# Reading a binding site on an ATP synthase epsilon chain, swap by swap

The most distinctive feature of this site is a phenylalanine on a strand, with leucines nearby and charged residues around them. A binder needs something to lay against that ring without ignoring the charges. The target is the ATP synthase epsilon chain from Candidatus Roizmanbacteria, part of the enzyme that makes ATP from a proton gradient.

Nobody has made or tested any binder described here; structures and binding effects alike are computed predictions.

Target sequence: MKYLNVRILTPEKQVYQGNVQEVTCTTPDGEISILPNHMPLLSLLEDGVVILKEDREDRFFSAGSGFIETDGKEVRILISRAYGQQEIDEEEIKLVRERAQKLLEQYPEKKLRAEAFTMLKRATIDSRILKKLKVKRR

Starting binder, a minibinder of 80 residues: GRYIEIDFGKDGKLLFDGTMDILKAIRDPKRLRKVLEKLGVDTSKISDKEIKGLKNAPARLIPASDDDPEPAILRIPIPQ

A model of the two together, with the target as the first chain:
Amino acid sequence: MKYLNVRILTPEKQVYQGNVQEVTCTTPDGEISILPNHMPLLSLLEDGVVILKEDREDRFFSAGSGFIETDGKEVRILISRAYGQQEIDEEEIKLVRERAQKLLEQYPEKKLRAEAFTMLKRATIDSRILKKLKVKRR
Amino acid sequence: GRYIEIDFGKDGKLLFDGTMDILKAIRDPKRLRKVLEKLGVDTSKISDKEIKGLKNAPARLIPASDDDPEPAILRIPIPQ
């Protein structure tokens, strides 16, 4: 079985290192998957879910924007924000959505609107991870 | 062949921000010279055709030395 050695990094810390069969992430041109022996690549990443296919189960990260670099053996994912599925709290997602909606309704300033849309985007990504985890546990 | 190289040293924030700026600008080449020059690259000897060709170049992040494996240099081949 062939593997990629994957590291996920933010400016502050390394969030993950491990061997995986496949990495799936979001680029401006769509979702891509990287398998062992992939040709060298350096590509932008958009906010989204990073999926790591491990032997026994998939591992999911909520990811901000950044870039992915690979030589076909090693993969480095450098992103502004990264946290794993264990750090996602369904009640916190609801609270973040409510706060963002309140900002859009009461403070129509351009700056606060952009902030609210960022909060909603992250909540949407986190909700997708929770949904995937519930399906896999069935 | 010829290369554009940008040495970020040990400044991880500059490496991240600079690489992001380049990768975005390659997708919109009207701004690419300005971004390269902001990052210290002299573009006077790089033609407009070569600039447009960078979107297809296999850019890489490489370490500055063998004894520090952390990436420090963005290298972009200039197409022939």
């Amino acid at each position: 079985m062939k593997y990629l050695n994957v590291r996920i990094l933010t400016p502050e810390k390394q969030v993950y290192q491990g061997n995986v069969q496949e990495v799936t992430c979001t680029t401006p041109d769509g979702e891509i998957s990287i398998l062992p022996n992939h040709m060298p690549l350096l590509s932008l990443l958009e906010d989204g879910v990073v999926i790591l296919k491990e032997d026994r189960e998939d591992r999911f990260f909520s990811a901000g924007s950044g870039f992915i670099e690979t030589d076909g053996k090693e993969v480095r994912i450098l992103i502004s924000r990264a946290y794993g599925q264990q750090e996602i709290d369904e009640e916190e997602i609801k609270l973040v959505r409510e706060r963002a909606q309140k900002l859009l309704e009461q403070y129509p300033e351009k700056k606060l609107r952009a902030e609210a849309f960022t909060m909603l985007k992250r909540a949407t990504i986190d909700s997708r991870i929770l949904k995937k985890l519930k399906v896999k546990r069935r | 062949g010829r290369y554009i190289e940008i040495d970020f040293g040990k400044d991880g924030k500059l490496l991240f921000d600079g690489t992001m700026d380049i990768l975005k600008a390659i997708r919109d080449p009207k701004r690419l010279r300005k971004v390269l020059e902001k990052l210290g690259v002299d573009t006077s000897k790089i033609s407009d055709k070569e600039i447009k060709g960078l979107k297809n170049a296999p850019a890489r992040l490489i370490p500055a030395s063998d004894d520090d494996p952390e990436p420090a240099i963005l290298r972009i081949p200039i197409p022939q």

The phenylalanine is the target's F67. Close to it are the target's L42, L44, L78 and I79, with R7, E69, D71 and R76 supplying charge. The starting binder meets this surface mostly through its first helix, where F16, T19, M20, L23 and K24 all make contact. L61, on the binder's second strand, adds to the greasy patch. In the binder's loops, R27 reaches the target's P28 and D29, E70 pairs with R7, and P71 rests on R76.

Each mutant below carries three swaps and is compared with the parent, the best design so far.

## F16V + L23A + L61V

Q: What happens when three greasy binder residues are trimmed at once? In the parent, F16 covers the target's G66, F67, L78, I79 and S80. L23 touches L42, L44 and F67, and L61 touches L42 and F67.

A: Predicted affinity decreases sharply, and the parent stays. The model finds no reliable placement for this mutant, so there are no new contacts to read. A likely reason is lost greasy surface, since all three replacements are smaller.

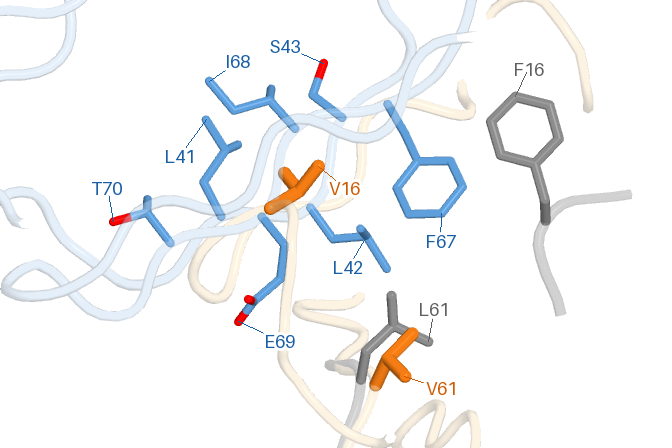
The binder's F16V and L61V swaps, old side chains in gray and new ones in orange, near the target's L42, F67 and E69 in blue. The close-ups each come from a single predicted structure, whose polar contacts are dashed; the text goes by what most predictions agree on, which may be fewer bonds.

## E5F + R27P + D66P

Q: Can the binder take a new aromatic and two prolines outside the main patch? E5 and D66 have no steady contact with the target. R27 touches P28 and forms a salt bridge with the target's D29.

A: The parent is kept, because predicted affinity falls a long way. Again the mutant has no dependable predicted pose. Proline cannot carry the positive charge that R27 offers D29, which may be part of the cost, but the three swaps can't be separated.

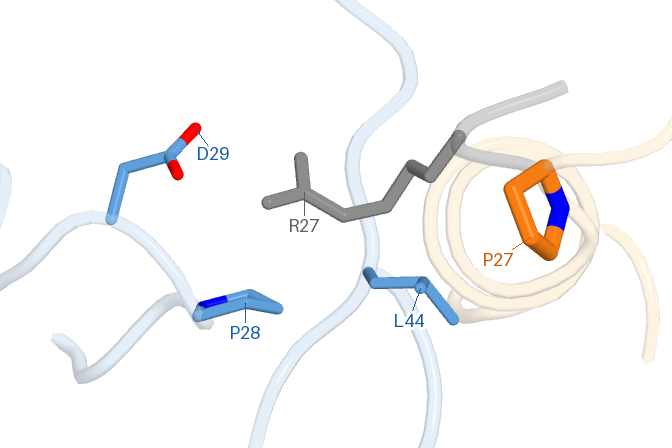
The binder's R27P swap beside the target's P28, D29 and L44.

## L15P + F16L + M20I

Q: Does the helix tolerate a proline next to two reshaped greasy residues? L15 only grazes the target's F67 and L78. F16 has its broad contact from G66 to S80, and M20 lies against L44, S65, G66 and F67.

A: Predicted affinity drops sharply, so the parent remains. Here the mutant does have a pose. P15 rests on L78, joined by the binder's L14. L16 gains P11 but gives up G66, while I20 keeps L44 and G66 and loses S65 and F67. Proline generally sits badly inside a helix, which may explain some of the loss.

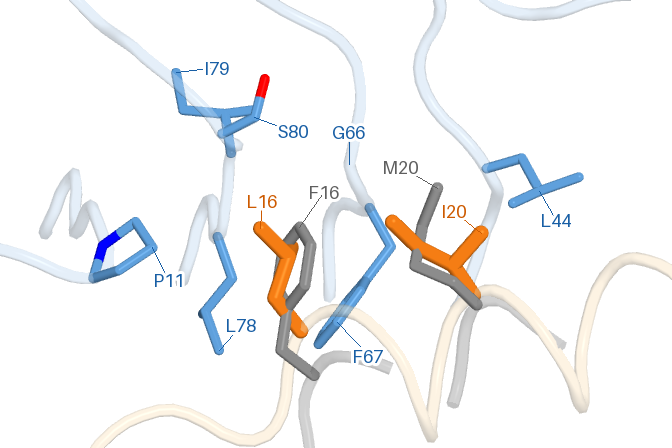
The binder's F16L and M20I swaps against the target's P11, L44, G66, F67, L78, I79 and S80.

## M20K + R27K + E70F

Q: What if a lysine enters the greasy patch while a phenylalanine replaces a charge at the edge? M20 touches L44, S65, G66 and F67, R27 holds P28 and D29, and E70 forms a salt bridge with the target's R7.

A: Predicted affinity is essentially unchanged, and the parent carries on. K20 still lies along L44, G66 and F67. K27 loses its steady contact, while F70 trades the salt bridge for the target's L9, P11 and K13. The binder's F16 loses G66, F67 and S80 but picks up T10; L23 adds S43, and P58 adds P40. Perhaps the new aromatic contact at position 70 offsets losses elsewhere.

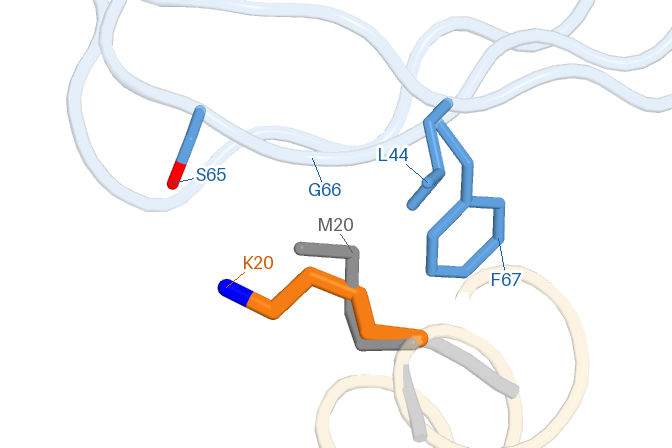
The binder's M20K swap with the target's L44, S65, G66 and F67.

## F16L + M20I + L23K

Q: How does the helix fare with a lysine at position 23 and slimmer greasy residues at 16 and 20? The parent's L23 sits on the target's L42, L44 and F67, next to the contacts made by F16 and M20.

A: A large decrease in predicted affinity leaves the parent in place. The model can't settle on how this mutant binds. Lysine puts a positive charge where the leucine met greasy side chains, a plausible but unproven part of the problem.

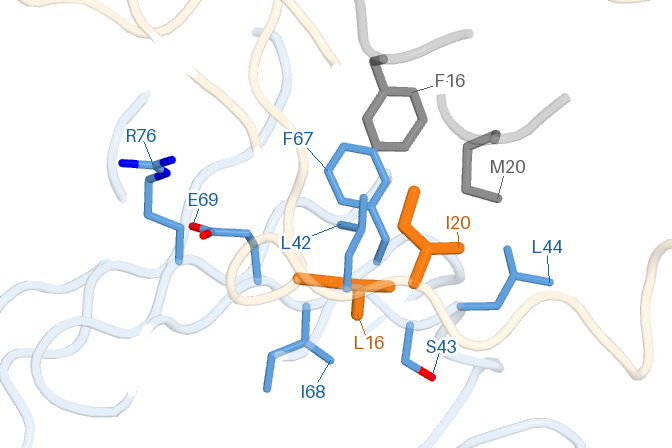
The binder's F16L and M20I swaps near the target's L42, L44, F67, E69 and R76.

## K24E + R27K + A59Y

Q: Can charge changes on one side be paired with a larger residue on the other? K24 rests on the target's L44, R27 holds P28 and D29, and A59 only grazes L42.

A: Predicted affinity decreases, though less severely than in the sharpest drops, and the parent stays. E24 still touches L44, K27 keeps the salt bridge with D29 but loses P28, and Y59 now covers L42. The binder's R60 gains a salt bridge with E69, and L61's backbone hydrogen-bonds to R76. In exchange, M20 loses S65 and L61 loses L42. These contacts don't clearly explain the decline.

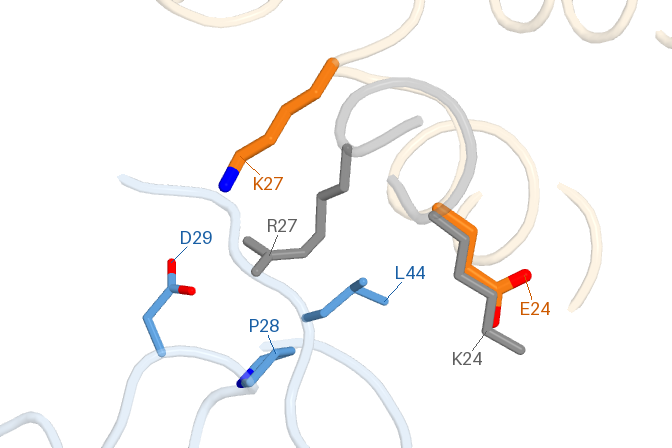
The binder's K24E and R27K swaps by the target's P28, D29 and L44.

## L23I + A59Y + L61I

Q: Does it matter which greasy side chain is used? L23 touches L42, L44 and F67, L61 touches L42 and F67, and A59 barely meets L42.

A: The parent holds, as predicted affinity decreases sharply. I23 keeps all of L23's contacts and Y59 covers L42, but I61 retains only F67. R60 forms a salt bridge with the target's D71, while M20 loses S65, K24 loses L44 and R27 loses D29. Leucine and isoleucine are similarly greasy, so side-chain shape may matter more here than polarity.

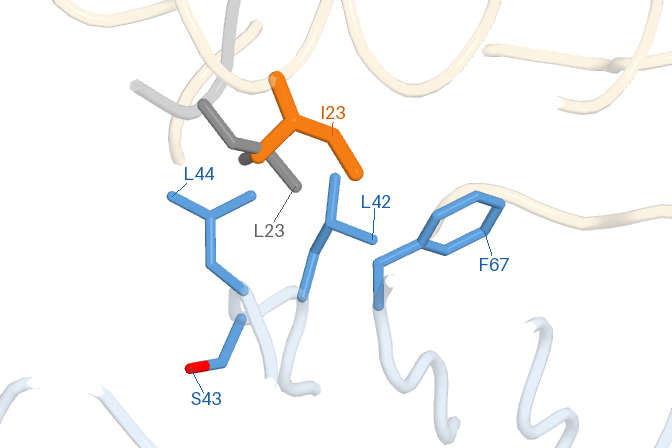
The binder's L23I swap among the target's L42, S43, L44 and F67.

## M20V + K24Y + A59L

Q: What follows from a shorter residue at 20 and bigger greasy surfaces at 24 and 59? M20 spans L44, S65, G66 and F67, K24 touches L44, and A59 grazes L42.

A: This mutant has lower predicted affinity, a plain decrease, and does not replace the parent. V20 keeps G66 and F67 but loses L44 and S65. Y24 still meets L44 and L59 now covers L42, yet the binder's F16 loses F67. Valine is smaller than methionine, so reduced coverage is a reasonable suspect.

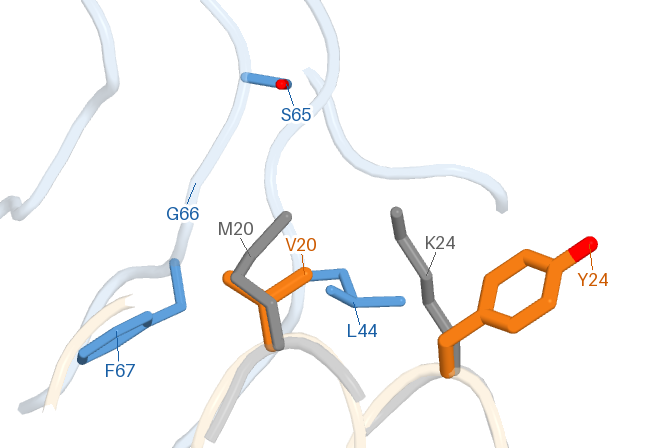
The binder's M20V and K24Y swaps with the target's L44, S65, G66 and F67.

## F16L + A59E + R60Q

Q: Can the binder exchange its aromatic for leucine while its charges are rearranged near L42? F16 covers G66, F67, L78, I79 and S80. A59 brushes L42, and R60 makes only light contact with the target's P40 and L42.

A: Predicted affinity falls sharply and the parent is retained. No trustworthy pose emerges. Leucine lacks the aromatic ring that F16 lays on this patch, which may contribute, though the other two swaps could matter as well.

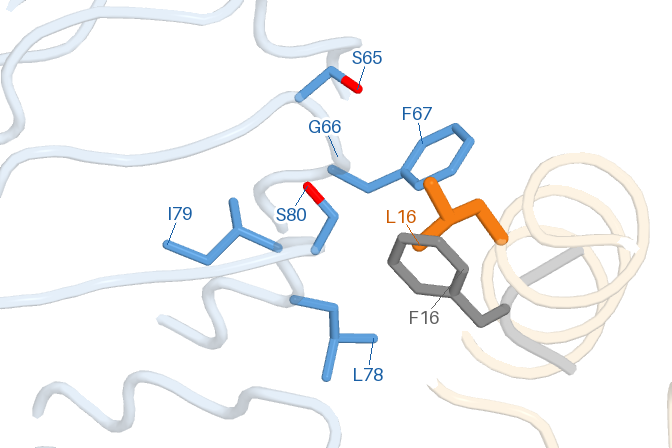
The binder's F16L swap facing the target's S65, G66, F67, L78, I79 and S80.

## F16Y + L23W + L74E

Q: Would larger or more polar side chains suit the same surface? F16 has its wide contact around F67, L23 sits on L42, L44 and F67, and L74 lightly touches L42.

A: The parent survives a mutant whose predicted affinity is far lower. Its placement on the target is too uncertain to interpret. Tryptophan is much bulkier than leucine and may not fit at position 23, but that swap never appears alone.

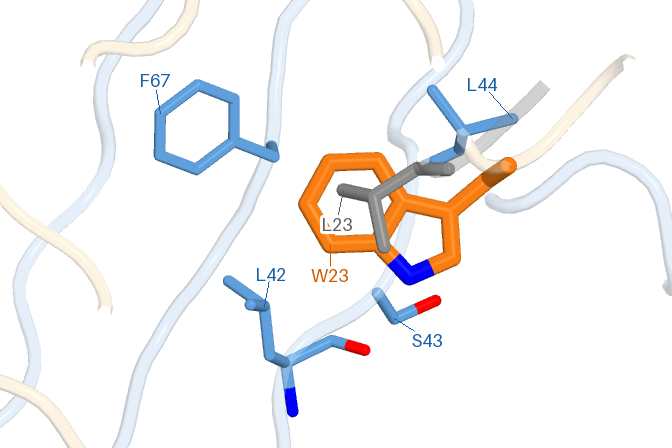
The binder's L23W swap beside the target's L42, S43, L44 and F67.

## E5L + G12A + K13R

Q: What can be gained at the start of the helix? None of the binder's E5, G12 or K13 has a steady contact with the target.

A: Predicted affinity increases, and this mutant becomes the new parent. A12 touches the target's P11, and R13 reaches P11 while forming a salt bridge with E12. L5 still touches nothing. R60 now pairs with E69 and L61's backbone hydrogen-bonds to R76, although L61 loses L42. The opposite charges of R13 and E12 offer a sensible reason for the gain, but the swaps arrive together.

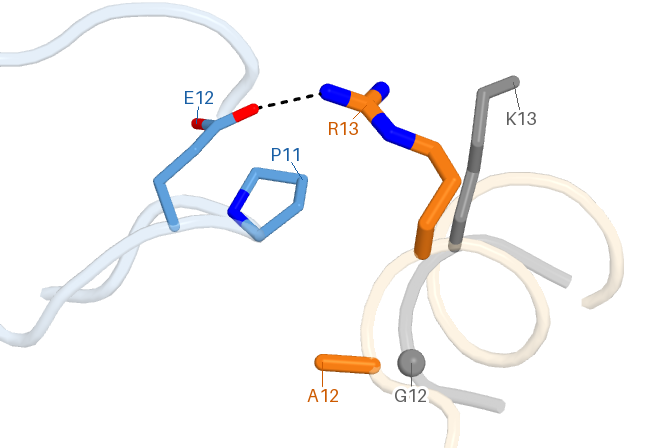
The binder's G12A and K13R swaps at the target's P11 and E12.

## F16I + L23S + K24R

Q: Can the new parent accept changes at three helix contacts? Its F16 now reaches P11 as well as G66, F67, L78, I79 and S80. L23 still covers L42, L44 and F67, and K24 rests on L44.

A: Predicted affinity decreases by a wide margin, so the parent is unchanged. The mutant's pose is unreliable. Serine is small and polar where leucine faced a greasy surface, a likely handicap.

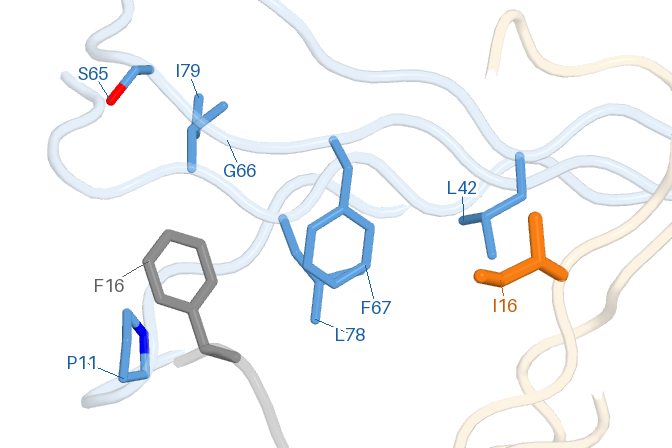
The binder's F16I swap near the target's P11, L42, G66, F67, L78 and I79.

## K24Y + R60K + E70D

Q: Is keeping the charge enough at positions 60 and 70? R60 forms a salt bridge with the target's E69 and lies against D71, E70 pairs with R7, and K24 touches L44.

A: It does not appear to be in this combination: predicted affinity drops steeply and the parent stays. The model offers no firm placement. Lysine and aspartate preserve the charges at 60 and 70, so charge alone can't account for the result, and the contacts give no clearer answer.

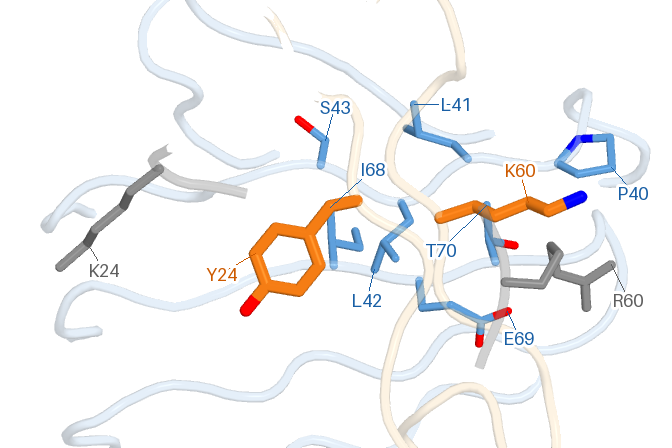
The binder's K24Y and R60K swaps around the target's P40, L42, S43 and E69.

## A12Q + L23F + L74Y

Q: Does the patch welcome more aromatic surface? A12 touches P11, L23 covers L42, L44 and F67, and L74 just grazes L42.

A: With predicted affinity sharply down, the parent keeps its place. There is no dependable pose to compare. Phenylalanine is larger than leucine, and crowding at position 23 is one possible reason.

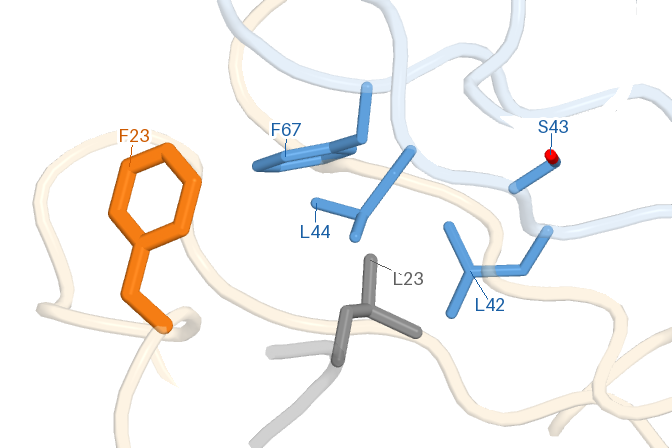
The binder's L23F swap with the target's L42, S43, L44 and F67.

## G1Q + D66E + E70N

Q: What happens if the charge facing R7 is removed and two distant positions change? E70 forms a salt bridge with the target's R7, while G1 and D66 have no steady contact.

A: This mutant takes over as the parent, with an increase in predicted affinity. N70 makes no steady contact, and neither do Q1 and E66. The binder's P71 gains L9, while L61 loses its backbone hydrogen bond to R76. The contacts don't explain the improvement, though they suggest the salt bridge with R7 is dispensable.

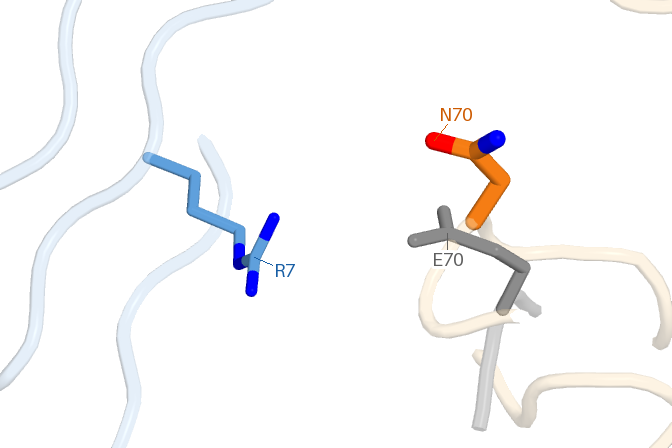
The binder's E70N swap by the target's R7.

## L15S + F16H + M20F

Q: Can the helix move its aromatic from position 16 to 20? F16 spans P11 to S80, M20 covers L44, G66 and F67, and L15 lightly touches F67 and L78.

A: A steep fall in predicted affinity means the parent remains. The mutant can't be placed with confidence. Serine and histidine are more polar than the residues they replace, which probably suits the greasy patch less well.

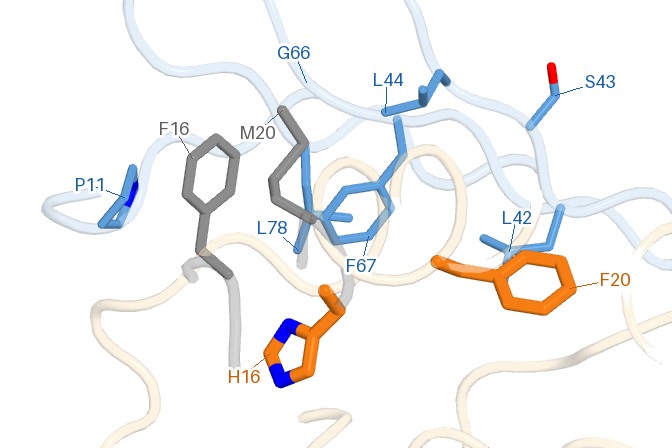
The binder's F16H and M20F swaps against the target's P11, L42, L44, G66, F67 and L78.

## R13K + F16A + L23M

Q: How much can be pared back from the improved helix? R13 touches P11 and forms a salt bridge with E12, F16 has its broad greasy contact, and L23 covers L42, L44 and F67.

A: The parent stands, since predicted affinity decreases sharply. The model gives no solid pose. Alanine removes the whole aromatic ring at position 16, a likely loss, even if the other swaps also contribute.

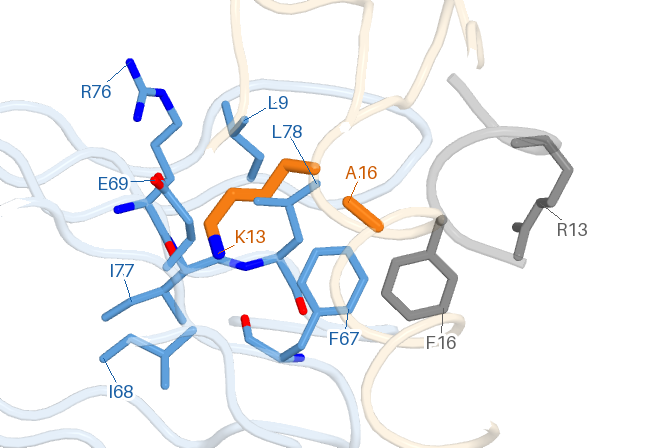
The binder's F16A and R13K swaps near the target's L9, F67, E69, R76 and L78.

## The best design

The best design is the mutant that brought in G1Q + D66E + E70N, on top of the earlier E5L + G12A + K13R. Compared with the starting binder, its predicted affinity increases greatly.

Final binder: QRYILIDFGKDARLLFDGTMDILKAIRDPKRLRKVLEKLGVDTSKISDKEIKGLKNAPARLIPASEDDPNPAILRIPIPQ

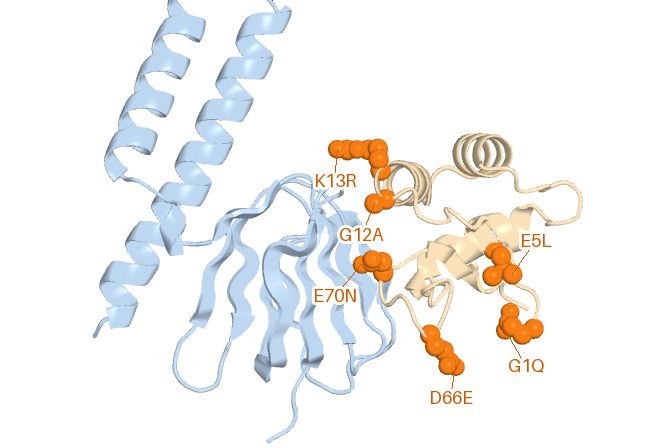
The whole final complex, with the target in pale blue, the binder in pale orange and the side chains that differ from the start as orange spheres.

## What this target wants from a binder

The predictions favor a helix with a greasy face against the target's F67. Binder position 16 carries the widest contact and seems to want phenylalanine: valine, leucine, tyrosine, isoleucine, histidine and alanine all appear in mutants with sharp decreases. Position 23 seems to want leucine, as smaller, bulkier, polar and charged replacements all sit in similarly poor company. None of these swaps was tried alone, so the pattern is suggestive rather than proven.

Position 20 is less clear. Methionine is retained, but lysine appears in a mutant with unchanged predicted affinity, while valine, isoleucine and phenylalanine come with decreases. At 61, leucine remains the safer choice over valine or isoleucine.

At the edge, the predictions favor alanine at 12 and arginine at 13, near the target's P11 and E12. Arginine at 60 is worth keeping near E69 and D71, although it also lies close to the like-charged R76. Position 70 does not seem to need its negative charge.

What to avoid is trimming or reshaping several helix contacts together, or adding proline at 15 or 27. A larger residue at 59 can cover L42, but no mutant with that gain improves. A new contact is a clue, not a guarantee.